# A nanobody against a Flavobacteriales ribosomal-protein-alanine N-acetyltransferase

The starting design was a 125-residue nanobody that sat on its target, a ribosomal-protein-alanine N-acetyltransferase from Flavobacteriales, mainly through CDR3. Every structure and outcome here was computed, and none was measured in the lab.

Target sequence: MTEIRLEKYQSTDFEEYFSLVSDDEIMKYITGKGLNKDEAGKKFLSILRQSSVDAQLGYFKVFETSTNILLGDCKIVYNTHLERSLEIGYLLKKEFWQKGIGTLICAELIKGAREKFSDFKIIAIIDPENIPSRKLLEKFGFESYWKGIENDIPTEKLKMK

Starting nanobody: QVQLVETGGGLVQTGGSLRLSCKASGRDLKNYIFGWFRQAPGKERDFVAKIRGSGASTTYADSVKGRFTISRDNASNMVYLLMNNLKPEDTAVYYCAADLPIRRTSGTDDDWDYWGQGTQVTVSS

Here is the predicted structure of the unmutated complex.
Amino acid sequence: MTEIRLEKYQSTDFEEYFSLVSDDEIMKYITGKGLNKDEAGKKFLSILRQSSVDAQLGYFKVFETSTNILLGDCKIVYNTHLERSLEIGYLLKKEFWQKGIGTLICAELIKGAREKFSDFKIIAIIDPENIPSRKLLEKFGFESYWKGIENDIPTEKLKMK
Amino acid sequence: QVQLVETGGGLVQTGGSLRLSCKASGRDLKNYIFGWFRQAPGKERDFVAKIRGSGASTTYADSVKGRFTISRDNASNMVYLLMNNLKPEDTAVYYCAADLPIRRTSGTDDDWDYWGQGTQVTVSS
């Protein structure tokens, strides 16, 4: 049985972050292509700052517990556009897709949100063509509430009841 | 790397107009969102306007809607802010900024990748 462990990014973790965000296939539904080192560096600084605002919020590396293999990362952060809401998301390395790991990550993020932020709404933002992600979110009770174009990017926003 | 240089600031009377310019240089500039921010003395940096890399869509802060216009010339890599009907509360240092959109979240609107040095706009009563 796969067991995962979440560890918040630290300033020394850039190469682990870069290993995820530099990959074209992983980043397909985010930016359309992998980030180069300068781009990733700028985004990593933002990630560290967002991870410092609360002990339970920010960006986290995802490891398989038994092997300590990096599977991907995930986030749970304040959403700036909907009051009293948190946004969740995750990335997985390609070799770990279609193995139920996204379900484990989503369950952990929702559990953490309900423990401290029980009156907050939980939202997710996806590419509308990312059907696997929509199906996973619907399994957890997310429903679409907005669909359109944002920053030249086709965007769908879902909210958990 | 992206570099941004603002010009066009200055002193203007209430009700006047001014156009700010931002020369962008770098690679893959079409992938970036460009924007203008401003910072009055003793205040936080505030969002003013942004324009998507395609030029098709713009967004404005409520305080400047109907008065300010952002535009972009991709051939020259210039971003402009036309400011009409200026008010004393528009007095600030205006910054051009560029951002590569990723993960569609931010704790603040001023979390952008690249910034210019700023240009002063002063609106006299």
């Amino acid at each position: 049985m796969t067991e995962i462990r979440l560890e918040k990014y630290q300033s020394t973790d850039f190469e682990e972050y870069f290993s995820l965000v530099s990959d074209d296939e992983i980043m397909k539904y985010i930016t359309g292509k992998g980030l180069n080192k300068d781009e990733a560096g700028k985004k990593f600084l933002s990630i560290l700052r967002q991870s410092s605002v609360d002990a339970q919020l920010g960006y986290f590396k995802v490891f398989e517990t038994s092997t300590n293999i990096l599977l991907g990362d995930c986030k749970i952060v304040y959403n700036t556009h909907l009051e009293r809401s948190l946004e969740i998301g995750y990335l997985l390395k390609k070799e770990f897709w279609q193995k139920g790991i996204g379900t484990l990550i989503c369950a952990e993020l929702i559990k953490g949100a309900r423990e401290k932020f029980s009156d907050f709404k939980i939202i997710a933002i996806i590419d509308p063509e990312n059907i696997p992600s929509r199906k996973l979110l619907e399994k957890f009770g997310f429903e679409s509430y907005w669909k359109g174009i944002e920053n030249d990017i086709p965007t769908e926003k879902l909210k958990m009841k | 790397q992206v570099q941004l240089v603002e010009t066009g600031g200055g002193l203007v009377q209430t009700g006047g107009s001014l156009r700010l310019s931002c020369k962008a240089s770098g690679r893959d500039l079409k992938n970036y969102i460009f924007g203008w921010f401003r910072q009055a003395p003793g205040k936080e940096r505030d969002f003013v306007a942004k324009i998507r890399g395609s030029g098709a869509s713009t967004t404005y802060a409520d305080s400047v809607k109907g008065r300010f216009t952002i535009s972009r010339d991709n051939a020259s890599n210039m971003v402009y802010l036309l400011m009409n009907n200026l008010k004393p509360e528009d007095t600030a240092v205006y910054y051009c900024a560029a951002d590569l959109p990723i993960r569609r979240t931010s704790g603040t609107d001023d979390d952008w990748d690249y910034w210019g040095q700023g240009t002063q706009v002063t609106v006299s009563s």

Numbering runs sequentially along each chain, with no antibody scheme. In CDR3, P101 to R104 lay against a largely nonpolar surface that included target I30, I125 and I153, while D99, D111 and D113 paired with a helix bearing target K43 and R49. CDR2 met the target loop at N151 and D152. Each new design was made from the best so far, the parent, and compared with it.

## The CDR3 tip and its flanks

The first design modeled R104G, which appeared to enhance binding. The arginine had rested on target I125 and I153 and hydrogen-bonded to T155 and the P154 backbone, whereas glycine only grazed target E87 and I125. Binder R103, however, gained packing against target I125 and T155, so removing one long side chain may have let its neighbor settle in. This design became the parent.

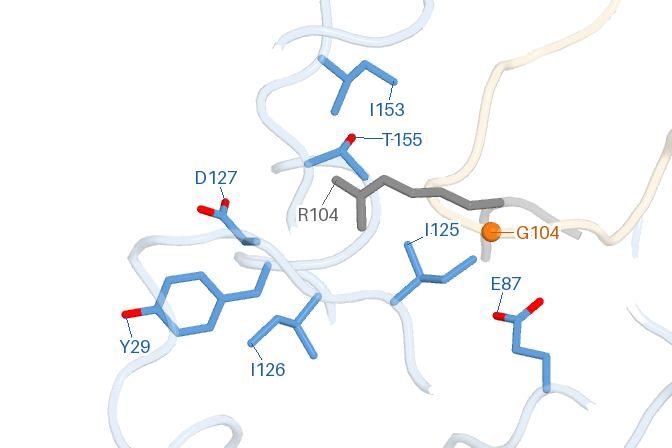
R104G near target I125, I153 and T155, with the old side chain gray, the new one orange and target residues blue. Only one of the repeated predictions is pictured each time, with dashes for its possible hydrogen bonds; the text follows the consensus of the predictions, so the two can differ.

R103W brought a decline in predicted affinity. In the parent, R103 lay along target I125, I126 and T155, formed a salt bridge with D127, and hydrogen-bonded to the backbones of Y29 and P154. Tryptophan traded all this for contact with target I30 and K75, perhaps because its broad, rigid ring did not fit the same space. It was dropped.

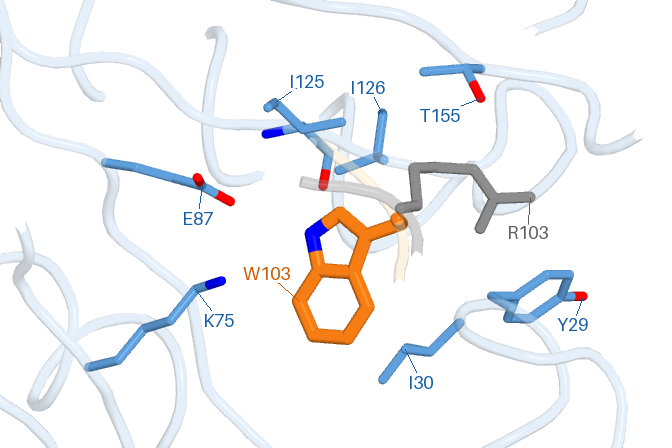
R103W with target Y29, I30, K75 and I125.

With D111G, farther along CDR3, the predicted affinity fell. The aspartate had made a hydrogen bond to target S46 and a salt bridge to R49, and glycine kept no lasting contact. A carboxylate seemed well suited to this basic helix, and D111 stayed.

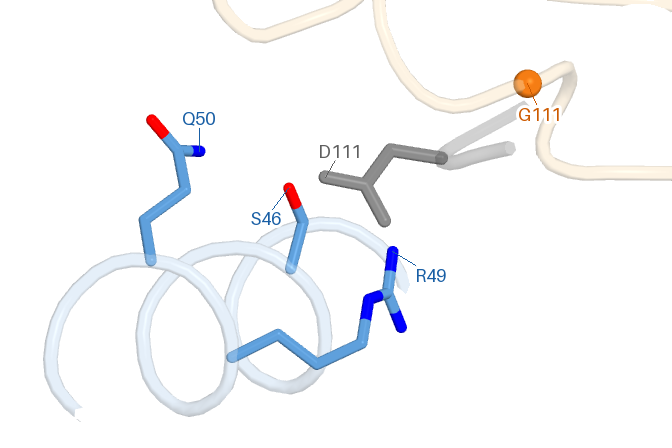
D111G beside target S46, R49 and Q50.

Set against the parent, R103W with G104R was predicted to bind far worse. The nanobody could not be placed reliably, so there were no new contacts to read. The drop exceeded that for tryptophan alone, suggesting that restoring arginine at binder position 104 added to the harm, possibly by crowding.

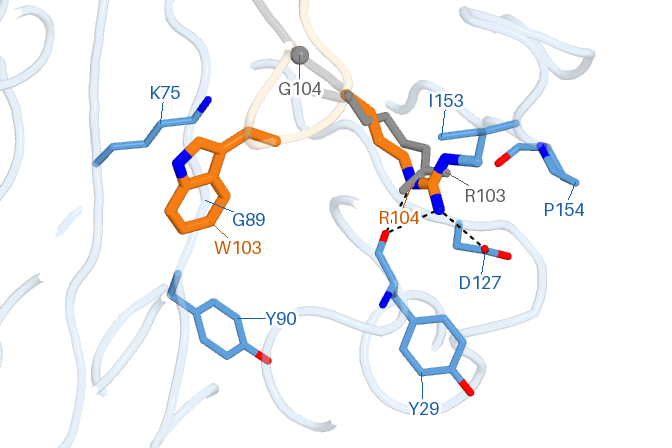
R103W and G104R with target Y29, K75, D127 and I153.

According to the model, P101V with Y114R likely diminished binding greatly. Binder P101 had leaned on target I153, while binder Y114 had hydrogen-bonded to target D38 and lain against K42. No trustworthy arrangement emerged for the variant, and the two effects could not be separated.

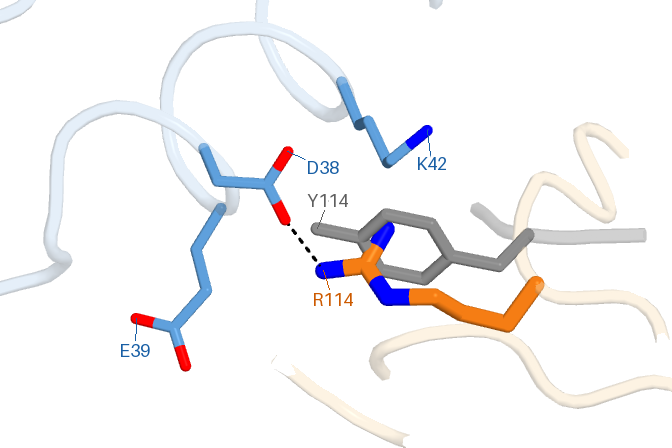
Y114R near target D38, E39 and K42.

Y114M was modeled alone, and it appeared to impair binding severely. The binding mode again became uncertain. Methionine is hydrophobic but has neither a flat ring to lay against target K42 nor a hydroxyl for target D38, and either loss could have mattered.

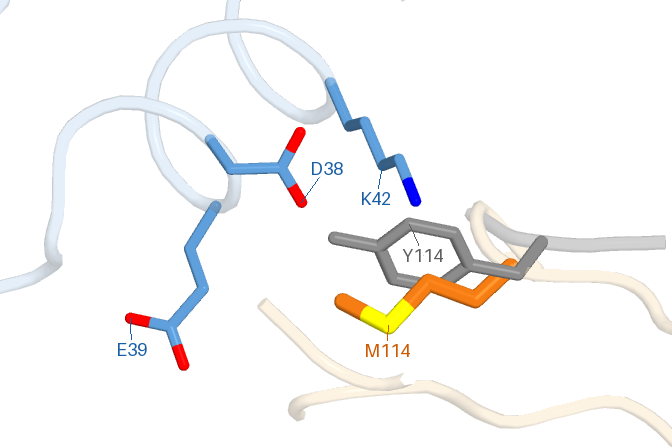
Y114M with target D38, E39 and K42.

For R103W with D111R, predicted affinity declined steeply, and the complex had no dependable geometry. Beyond the cost already seen for tryptophan, an arginine at binder position 111 would face target R49, plausibly turning attraction into repulsion. The parent still carried only R104G.

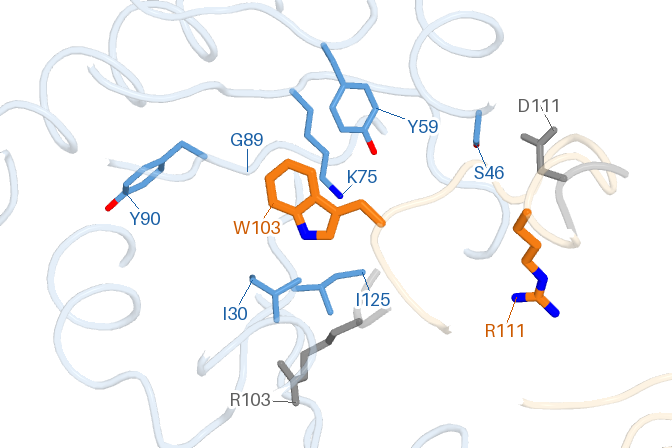
R103W and D111R laid onto the parent's pose, with target I30, S46, Y59 and K75.

## CDR2 and the sides of CDR3

With R52Y in CDR2, the predicted affinity stayed about where it was. Arginine had touched target N151 and D152 and hydrogen-bonded to the N151 backbone; tyrosine also packed against N151 and hydrogen-bonded to it. Binder G53 gained a backbone hydrogen bond to target D152, while binder I33 and R103 lost their packing on target N151 and I125, respectively. Gains and losses apparently balanced, and the substitution was not kept.

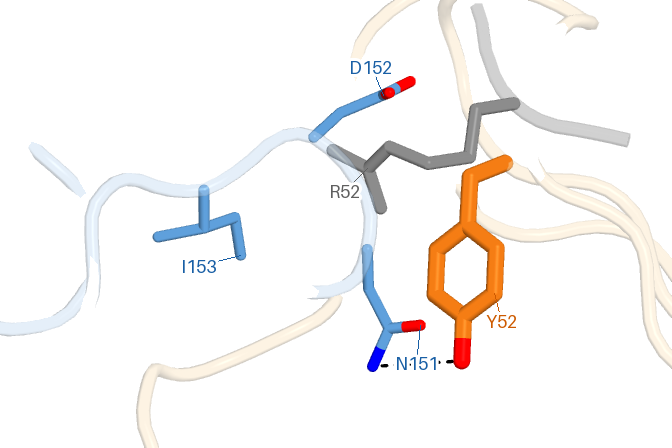
R52Y beside target N151, D152 and I153.

T108S was computed to be roughly equivalent to the parent. This CDR3 threonine had only brushed target T80, and serine made no persistent contact, so the missing methyl group probably had little to do at the interface. The parent was unchanged.

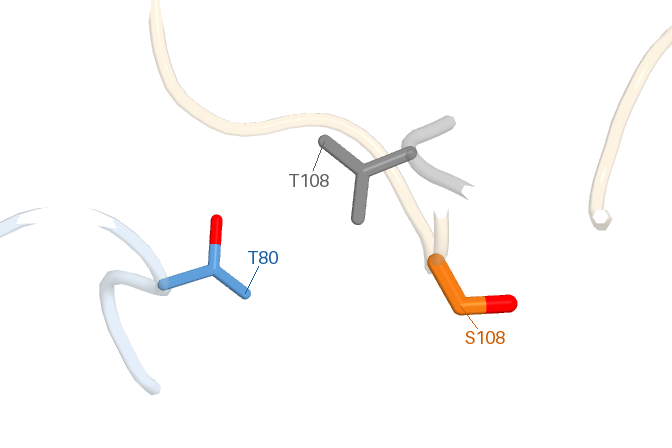
T108S near target T80.

By the model's account, L100N likely weakened binding. The backbone hydrogen bond to target K43 survived, but the packing against target E39 went. Leucine presumably covered the aliphatic part of that glutamate better than polar asparagine could, and it was retained.

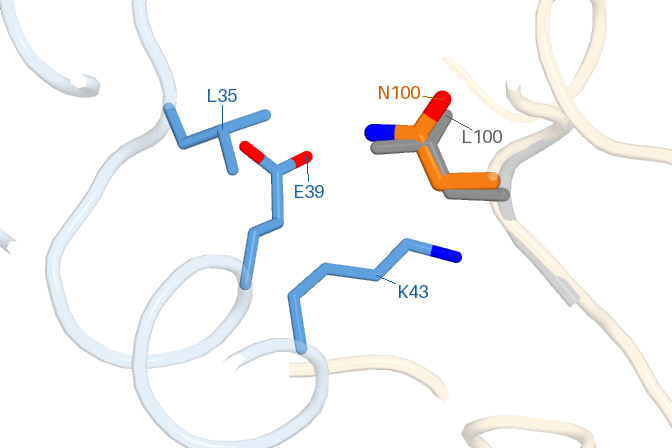
L100N with target L35, E39 and K43.

## The target's D152 loop and nonpolar surface

The next design paired G55R with R103L and appeared, in the model, to enhance binding. In CDR2, where glycine had made no stable contact, R55 lay against target D152 and formed a salt bridge with it. Binder L103 gave up the salt bridge to target D127 but nestled among target I30, I125, I126, I153 and T155, with a main-chain hydrogen bond to the I30 backbone. A compact aliphatic side chain is a natural match for so many isoleucines, although neither substitution was tried alone to assign the credit. Both entered the new parent.

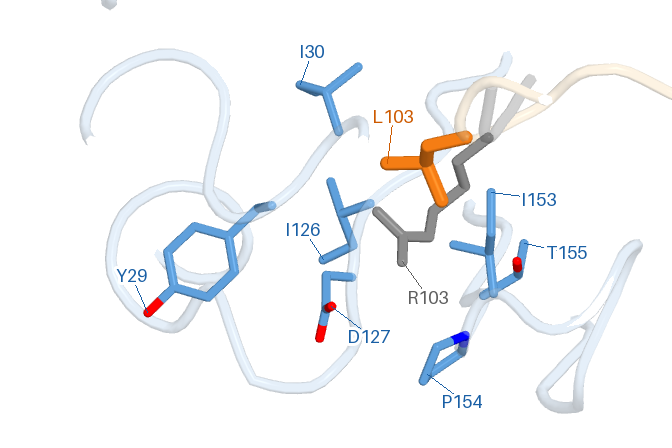
R103L among target I30, I126, D127, I153 and T155.

I102F gave lower predicted affinity than this parent and was discarded. Isoleucine had rested on target T31, and phenylalanine reached target M27, I30, L35 and K43 as well. Binder L100 and T105 also gained contacts, but hydrogen bonds from binder S54, L100 and D111 to target D152, K43 and S46, respectively, disappeared. The larger ring may have won its packing by shifting the rest of the interface.

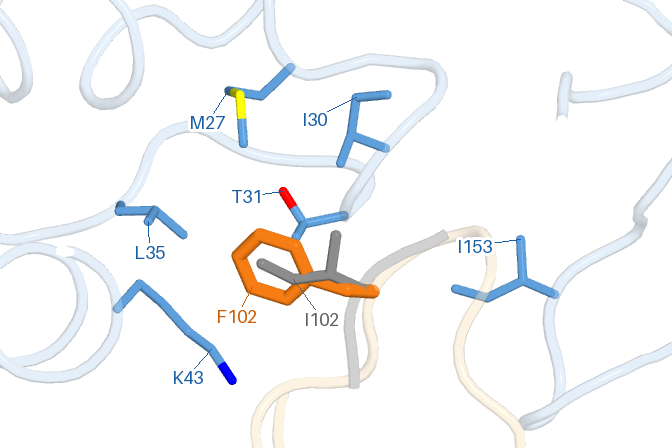
I102F with target M27, I30, T31, L35 and K43.

## Around the rim

With S106Y and Y114L together, the predicted affinity fell sharply, and no convincing placement was found. In the parent, S106 had no regular partner and Y114 lay against target K42. Losing the tyrosine would fit the Y114M result, but the added bulk at binder position 106 could also have contributed. Neither was kept.

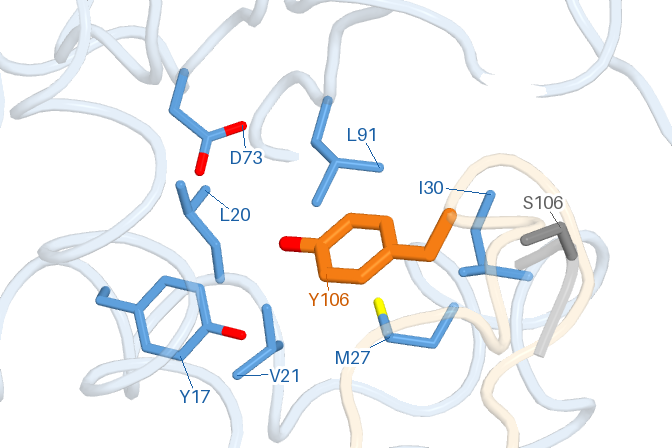
S106Y laid onto the parent's pose, with target Y17, M27, I30 and L91.

Y32M, in CDR1, came out about level with the parent in predicted binding. This tyrosine had scarcely reached target E39, and methionine found no steady partner, so there was probably little to lose. Binder Y32 remained.

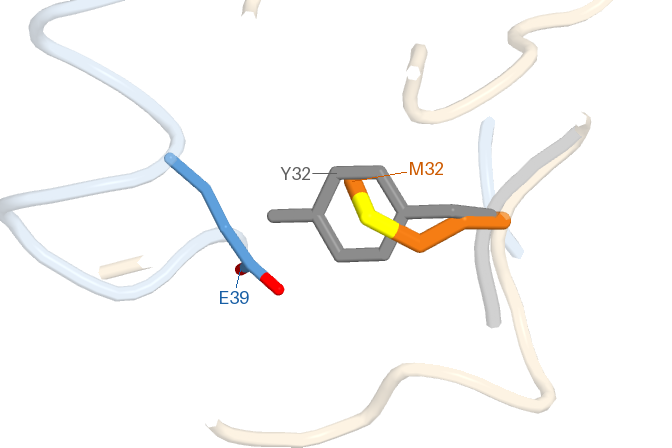
Y32M near target E39.

The model indicated that R52G likely strengthened binding. Arginine had packed against target D152 and formed a salt bridge with it, whereas glycine hardly touched it, and binder S54 lost a hydrogen bond to the same aspartate. These losses do not explain the gain. With binder R55 now beside target D152, a second arginine may have been superfluous or crowded, but that is conjecture. R52G was carried forward.

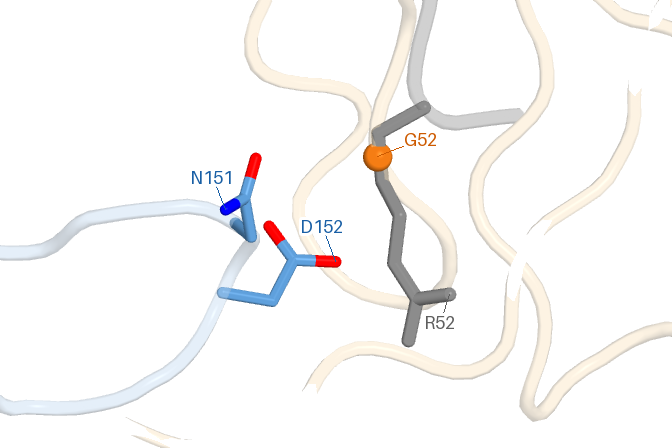
R52G beside target N151 and D152.

## The whole interface

The best design combined R52G, G55R, R103L and R104G. It was predicted to bind far better than the start, with moderate confidence in the modeled interface.

Final nanobody: QVQLVETGGGLVQTGGSLRLSCKASGRDLKNYIFGWFRQAPGKERDFVAKIGGSRASTTYADSVKGRFTISRDNASNMVYLLMNNLKPEDTAVYYCAADLPILGTSGTDDDWDYWGQGTQVTVSS

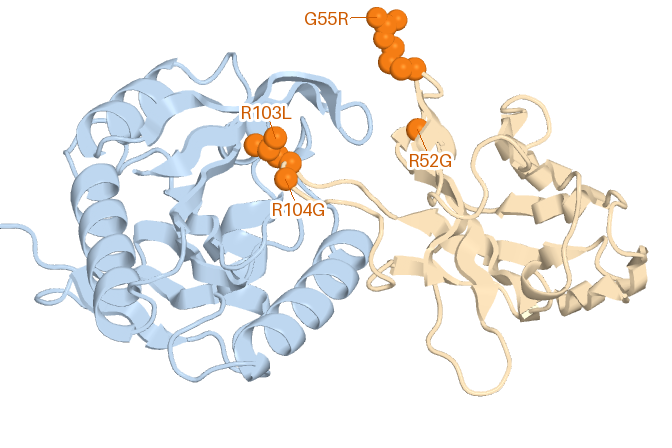
The final complex, with the target pale blue, the binder pale orange and side chains that differ from the start as orange spheres.

The predictions favored a compact, nonpolar CDR3 tip: P101, I102 and L103 against the surface formed by target I30, T31, I125, I126 and I153, followed by glycine at binder position 104. On the helical side, they favored acidic binder residues, with D111 facing target S46 and R49; binder D99 and D113 paired with target K43 but were never varied. Packing there came from binder L100 on target E39 and, especially, binder Y114 on target K42. In CDR2, the favored combination was glycine at 52 and arginine at 55, with the loop's backbone hydrogen-bonding to target D152.

Binder positions 32 and 108 tolerated the substitutions tried. The predictions argued against large aromatics at binder positions 102 and 103, a small polar residue at 100, removing the acid at 111, and replacing the tyrosine at 114.